Q: The target is a DUF6894 domain-containing protein from Mesorhizobium, or possibly one domain of it, with this sequence: MARYFFDIHDGNEFTGDEDGEICGSLSDVSDYAVSVLPDIAREELPNGPNRLFWIKVRDEDGAYIFRASLALASAWLVENANGHPHPGENLKLAALRRTRDQVKAIRRDLAEDGLSAEMHEIDALIGIAQTEAERMIKSLLAADATLPRSG

The starting design is a 94-residue minibinder: SKEVRIVFNGLAEAARLVEQIVNADNEEAVELIYQFLDVLRQTAQDTKKFIKLAENGETDLTEEETQRILREVIDGFQYLFDRFVLGLRLFKAN

Predicted starting complex, target first:
Amino acid sequence: MARYFFDIHDGNEFTGDEDGEICGSLSDVSDYAVSVLPDIAREELPNGPNRLFWIKVRDEDGAYIFRASLALASAWLVENANGHPHPGENLKLAALRRTRDQVKAIRRDLAEDGLSAEMHEIDALIGIAQTEAERMIKSLLAADATLPRSG
Amino acid sequence: SKEVRIVFNGLAEAARLVEQIVNADNEEAVELIYQFLDVLRQTAQDTKKFIKLAENGETDLTEEETQRILREVIDGFQYLFDRFVLGLRLFKAN
């Protein structure tokens, strides 16, 4: 059993946990952290079309060991005059490919002359963004070939 | 120090851009994404430069101040990438 600290960020403000919680297992830690996010969202939504909540868990030594996030994204849907979704699918693909390539370039720049421990954390975050861009590219190419998007 | 200020200025500019990406329509989002990526690349390079200077003892900061600043910088990058992934998901969905 150990004490863990659950720091919360609502996209605008950080709230550090000064008291902490005693947990019997790391599974209890992750379950608790994940369970808090819907509660925060329930208290703070609706509040604009887009909100991001995340929680980071520190151990007694101050090391972050776990992270979870919850995102709300909403938008009014606007289609062309014929009701077909035509809002620059080629532009979407081009921007996502640019994102992937630029993110890879940033990772190469960081790795030049070796990565420090701090830069390893930043590189890991960039790698997540790279993976997401790659998935989105594949999704757009698959949707263009077979099925329209559900609206 | 000046290097710290440059890093935090870059993080702040990237944060302003990523919030605009999240709220933009598709055509606006493309330009904002490109601007964000340029600022992000420069900020990552500036962070690396600060780390190298700190390792060489070329800053006015104590080791404890340096570690606190680096945690704040990493937390800033964490915020940026969480918001950017959200922005990309919105951009793709629109």

Where does it sit on the target?

A: The binder's second and third helices lie against a mostly helical site, running roughly from target K92 to L140, where hydrophobic side chains are interspersed with charged ones. All structures and binding outcomes here are computed, and none has experimental support.

Q: What happens with V22L+R71E+R83Y?

A: Binder V22, in helix 1, contacts target N50 and forms a backbone hydrogen bond with it. In helix 3, R71 touches target Y64 and pairs with target E121, while R83 rests on target L52. The mutant is expected to be a weaker binder, so the starting design remains the template, the best design so far. Y83 keeps its contact, but L22 only grazes the target and E71 has no steady partner. Losing the salt bridge and hydrogen bond may be the cost.

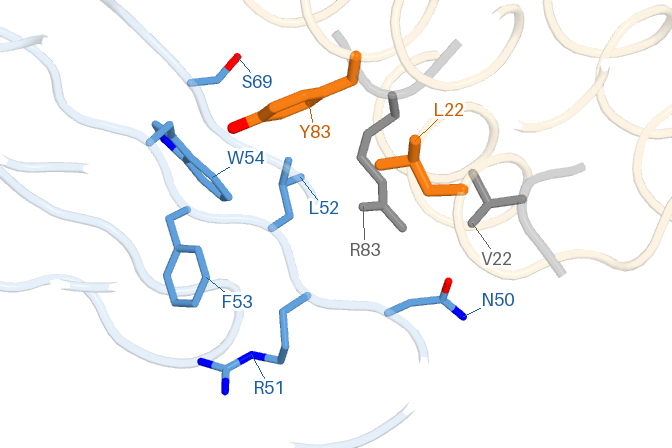
R83Y and V22L near target N50, L52 and W54, with old side chains in gray, new ones in orange and target residues in blue. In every panel, a dashed line is a polar contact in that particular model; some don't hold up in repeat predictions, and the text doesn't count them.

Q: How does R41G fare?

A: R41, in binder helix 2, lies against target I106 and forms a salt bridge with target D109. The replacement is predicted to be helpful and enters the template. Glycine hardly reaches I106, but binder Q45, T47 and F84 gain packing against target L110, M119 and A129, respectively. Removing the long side chain may let the helices settle better, outweighing the loss of the salt bridge and some other contacts.

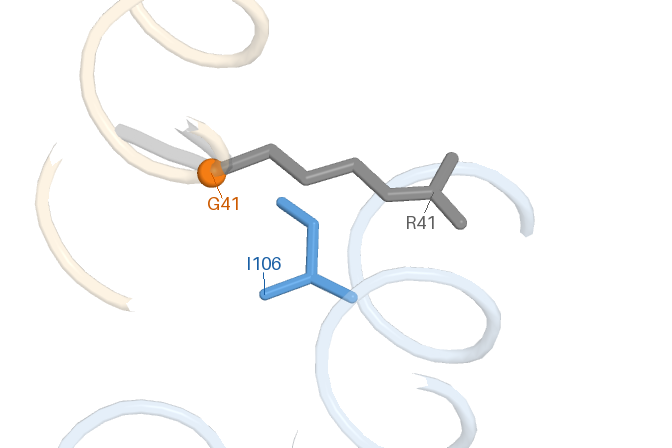
R41G beside target I106, with the old binder laid onto the new pose.

Q: What about L37I+F81Y+F91G?

A: Binder L37, in helix 2, touches target T99, Q102 and V103. In helix 3, F81 covers target L125, I126 and A129, and F91 meets target K92 and A95. The calculation strongly disfavors this mutant, and the template stays. It cannot be placed reliably on the target, so there are no new contacts to read. Altered branching, a hydroxyl in a hydrophobic patch and a missing aromatic ring could each contribute.

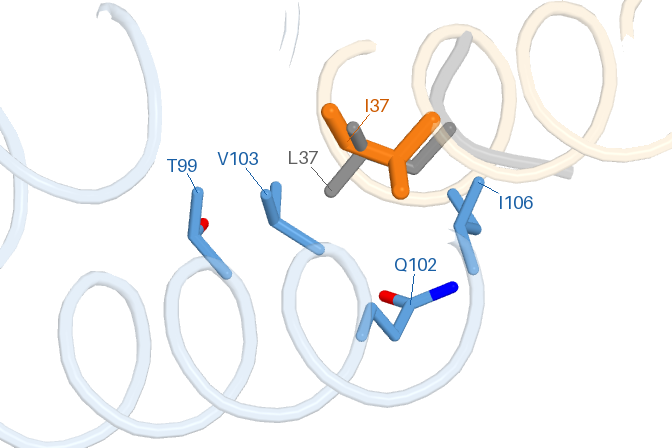
L37I near target T99, Q102, V103 and I106, with the mutant laid onto the earlier design's pose.

Q: And Y34P+Q78R?

A: Binder Y34, in helix 2, leans on target R98, and Q78, in helix 3, on target L125. This mutant is expected to be a stronger binder and becomes the template. The pose shifts, with P34 touching target L52 and making a backbone hydrogen bond to target Q102. R78 keeps the L125 contact and adds a salt bridge to target E121. Arginine plausibly suits this spot because it offers both a hydrocarbon stem and a charged tip, though either replacement could drive the gain.

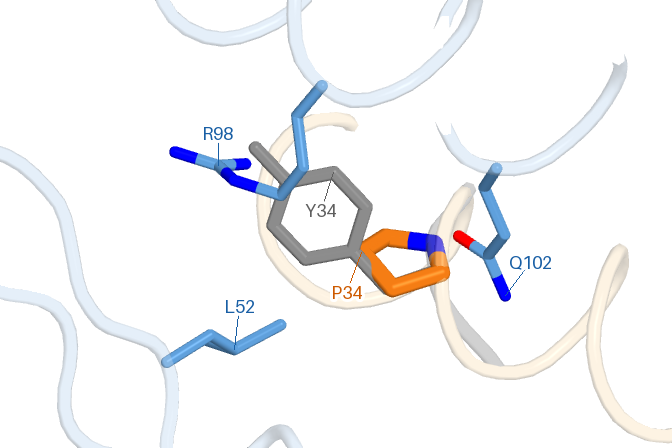
Y34P with target L52, R98 and Q102, the old binder overlaid on the new pose.

Q: What does K52D+F81I+K92V do?

A: Binder K52, in helix 2, just brushes target D113. F81 sits on target L125, I126 and A129, and binder K92, late in helix 3, has a backbone hydrogen bond to the target's own K92. The combination is favored by the calculation, and all three replacements carry forward. V92 retains that bond and adds packing on target L96 and M136. I81 touches target L125, I126 and I128, while D52 has no lasting contact. Better hydrophobic fit is a likely reason, but the individual contributions are unresolved.

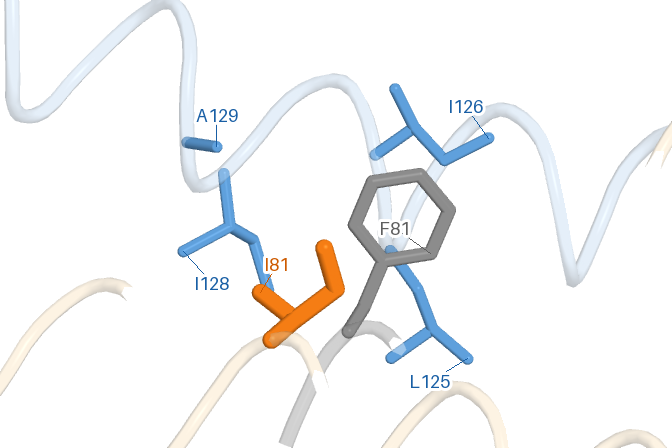
F81I among target L125, I126, I128 and A129.

Q: What is the prediction for V73F?

A: V73, in binder helix 3, only skims target I122. The replacement is predicted to be harmless, without benefit, and is not kept. The phenylalanine finds no steady target contact, suggesting that extra bulk here misses the interface.

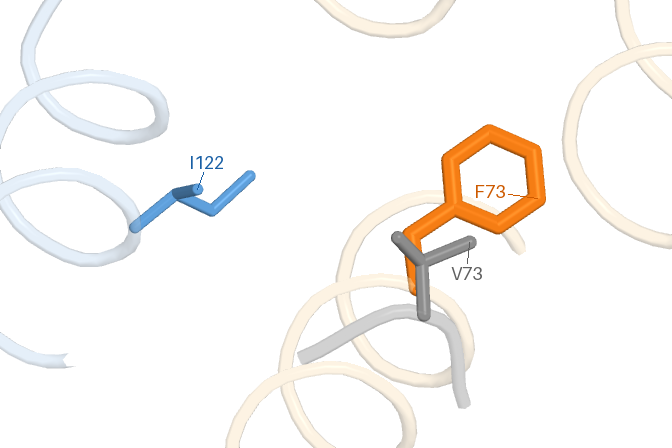
V73F near target I122.

Q: How about T47K+Q67K+R89E?

A: Binder T47, in helix 2, contacts target M119 and I122, and Q67, in helix 3, hydrogen-bonds to target E118. Binder R89 pairs with target E132, rests on M136 and lies near the like-charged R135. Predicted binding is about the same, leaving the template unchanged. K47 keeps its packing, K67 loses the hydrogen bond, and E89 now pairs with target R135 while lying near E132. Reversing the charge seems to exchange one attraction and repulsion for another.

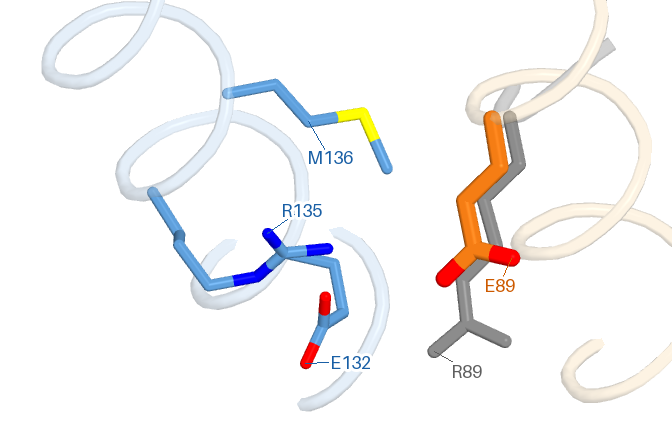
R89E with target E132, R135 and M136.

Q: What comes of K48S+V85I+A93S?

A: Binder K48, in helix 2, hydrogen-bonds to the backbone of target L110 and G114 and touches target M119. In helix 3, V85 meets target E132, and A93 grazes target K92. The calculation has no preference, so the template stands. S48 loses the hydrogen bonds but keeps M119, I85 spreads across target I128, A129 and E132, and S93 stays marginal. Added packing might offset the lost bonds, or neither may matter much.

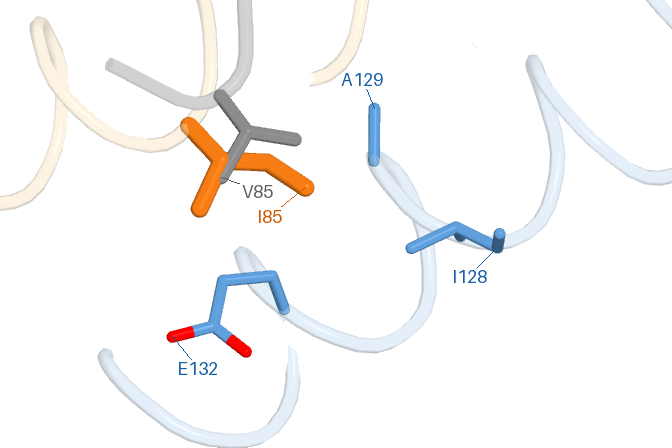
V85I beside target I128, A129 and E132.

Q: And I51V+R68S?

A: Binder I51, in helix 2, rests against target M119, while R68, in helix 3, has no regular partner. The pair is predicted to be harmless but is not adopted. Valine still reaches M119 and serine stays off the target, which probably explains the even result.

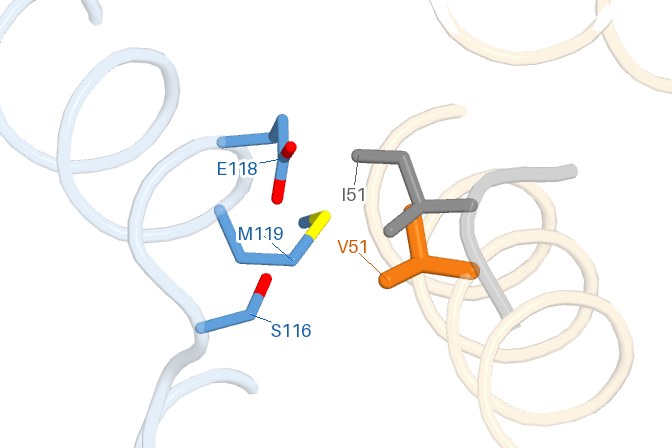
I51V near target S116, E118 and M119.

Q: How does I33M+I51P+V73I compare?

A: Binder I33, in helix 2, contacts target T99, I51 meets target M119, and V73 brushes target I122. This mutant is expected to bind about as well as the template, which is retained. M33 and I73 make only glancing contact, and P51 leaves the interface. Proline often disturbs a helix, so its tolerance suggests that the modelled interface depends little on this spot.

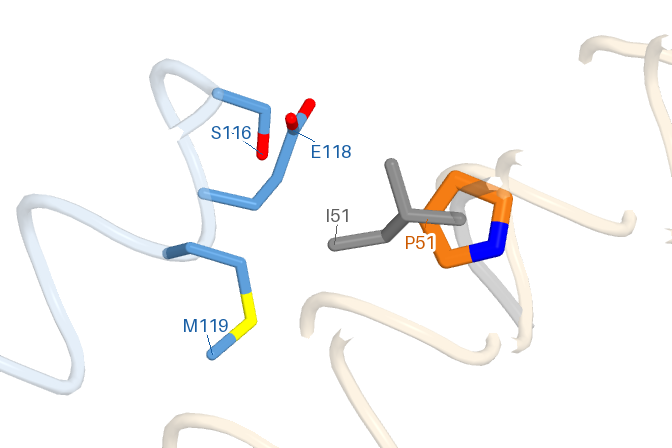
I51P near target S116, E118 and M119.

Q: What about I33N+R89Y?

A: Binder I33 sits on target T99, and R89 lies among target E132, R135 and M136. The mutant is neither favored nor disfavored, and the template holds. N33 scarcely reaches T99, while Y89 keeps the M136 contact without the salt bridge or the charge repulsion. A new salt bridge from binder D82 to target K56 may also compensate.

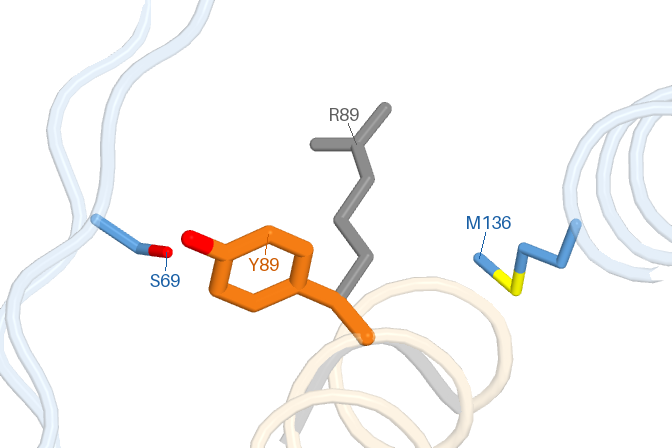
R89Y with target S69 and M136, the old binder laid onto the new pose.

Q: What happens with I81L+F91Y?

A: Binder I81 touches target L125, I126 and I128, and F91 touches target K92 and A95. Together the replacements are predicted to be harmless, though neither is carried forward. L81 gives up only I128, and Y91 keeps both partners. Preserving an aliphatic side chain at one position and a ring at the other appears sufficient.

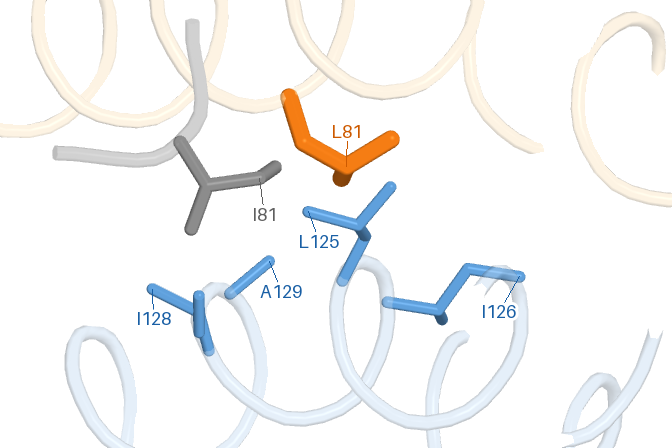
I81L among target L125, I126, I128 and A129.

Q: And with E31L+V73I?

A: Binder E31, in helix 2, has no steady target contact, and V73 lies just within reach of target I122. The calculation disfavors this mutant, so it is set aside. L31 gains packing on target L52 and A71, while I73 remains peripheral. Since V73I is tolerated in another combination, E31L is the likelier cause, but the contacts do not explain the decline.

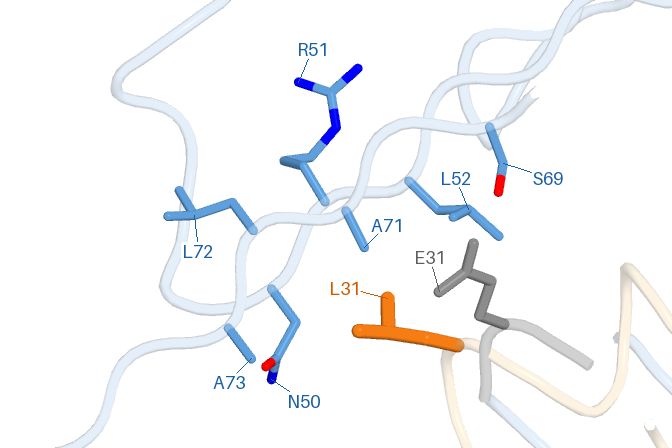
E31L near target N50, L52, A71 and A73.

Q: What does V7I+N9D+Q20E do?

A: All three positions are in binder helix 1, without persistent target contacts. Expected binding is essentially unchanged, and the template stays. The new side chains do not engage the target either, presumably why they matter so little.

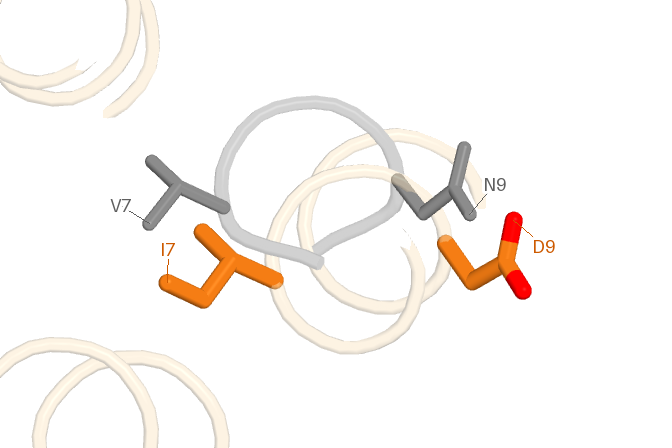
V7I and N9D, with no target residue close enough to be drawn.

Q: How does L37K+R89K fare?

A: Binder L37 lies against target T99, Q102 and V103, while R89 pairs with target E132 and touches M136. This mutant is predicted to be harmful and is dropped. The pose shifts, K37 contacts target Q102 and I106, and binder P34 loses its backbone hydrogen bond. K89 keeps only target M136. Other mutants lose the E132 salt bridge without penalty, so placing a charge in leucine's packing site is the more plausible problem.

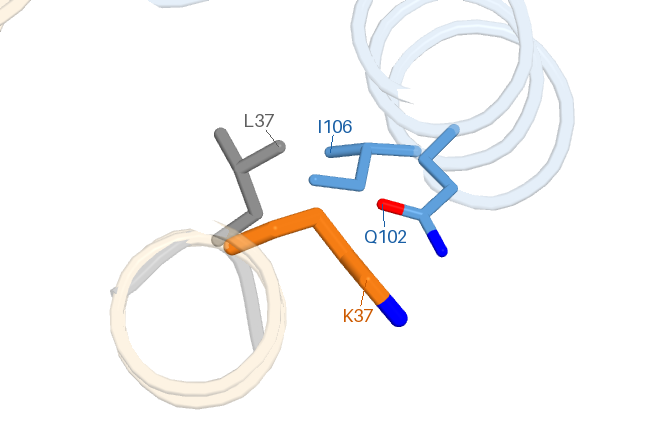
L37K with target Q102 and I106, the old binder overlaid on the new pose.

Q: What about K2R+E31L+E55R?

A: Binder K2, in helix 1, and E31 lack steady partners, and E55, in helix 2, grazes target S116. The mutant is expected to be a much weaker binder, and the template is kept. Yet R2 hydrogen-bonds to the backbone of target D61, L31 again meets target L52 and A71, and R55 touches target S116 and pairs with E118. These added contacts do not account for the result. E31L is again suspect, although it never appears alone.

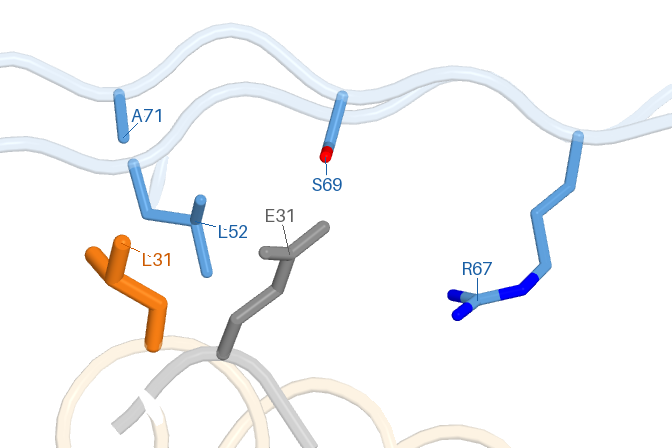
E31L near target L52, R67, S69 and A71.

Q: Which design is best overall?

A: The template carrying Y34P+R41G+K52D+Q78R+F81I+K92V. It has a confidently predicted interface and is expected to be a much stronger binder than the start. Its sequence is: SKEVRIVFNGLAEAARLVEQIVNADNEEAVELIPQFLDVLGQTAQDTKKFIDLAENGETDLTEEETQRILREVIDGFRYLIDRFVLGLRLFVAN

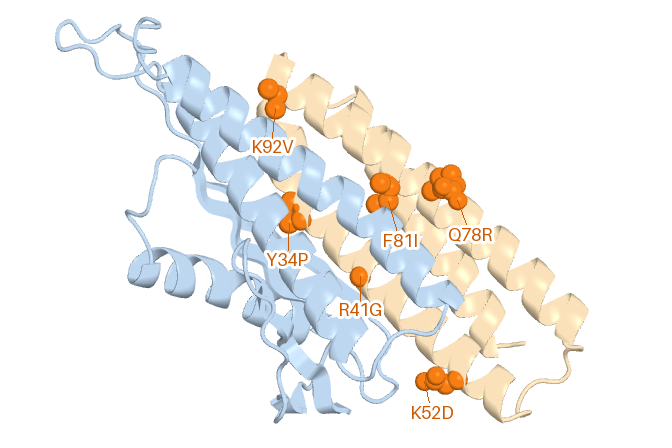
The whole final complex, with the target in pale blue, the binder in pale orange and side chains that differ from the start as orange spheres.

Q: What does this target want from a binder?

A: The predictions favor a largely hydrophobic face across two helices. Binder L37 covers target T99 and V103, while I74 and F77 meet target I122. Isoleucine or leucine at binder position 81 fits target L125 and I126. Farther along, binder L88 and V92 cover target M136, and phenylalanine or tyrosine at position 91 lies against target K92 and A95.

Around that face, the calculation prefers glycine to arginine at binder position 41, and favors P34 together with an R78 that reaches target E121. Binder positions 33, 51 and 89 accept varied side chains.

The predictions argue against the combinations that put lysine at binder position 37, put leucine at 31, reverse the charge at 71, or alter 37 and 81 while removing the ring at 91. Extra contacts at the rim are no guarantee of stronger predicted binding.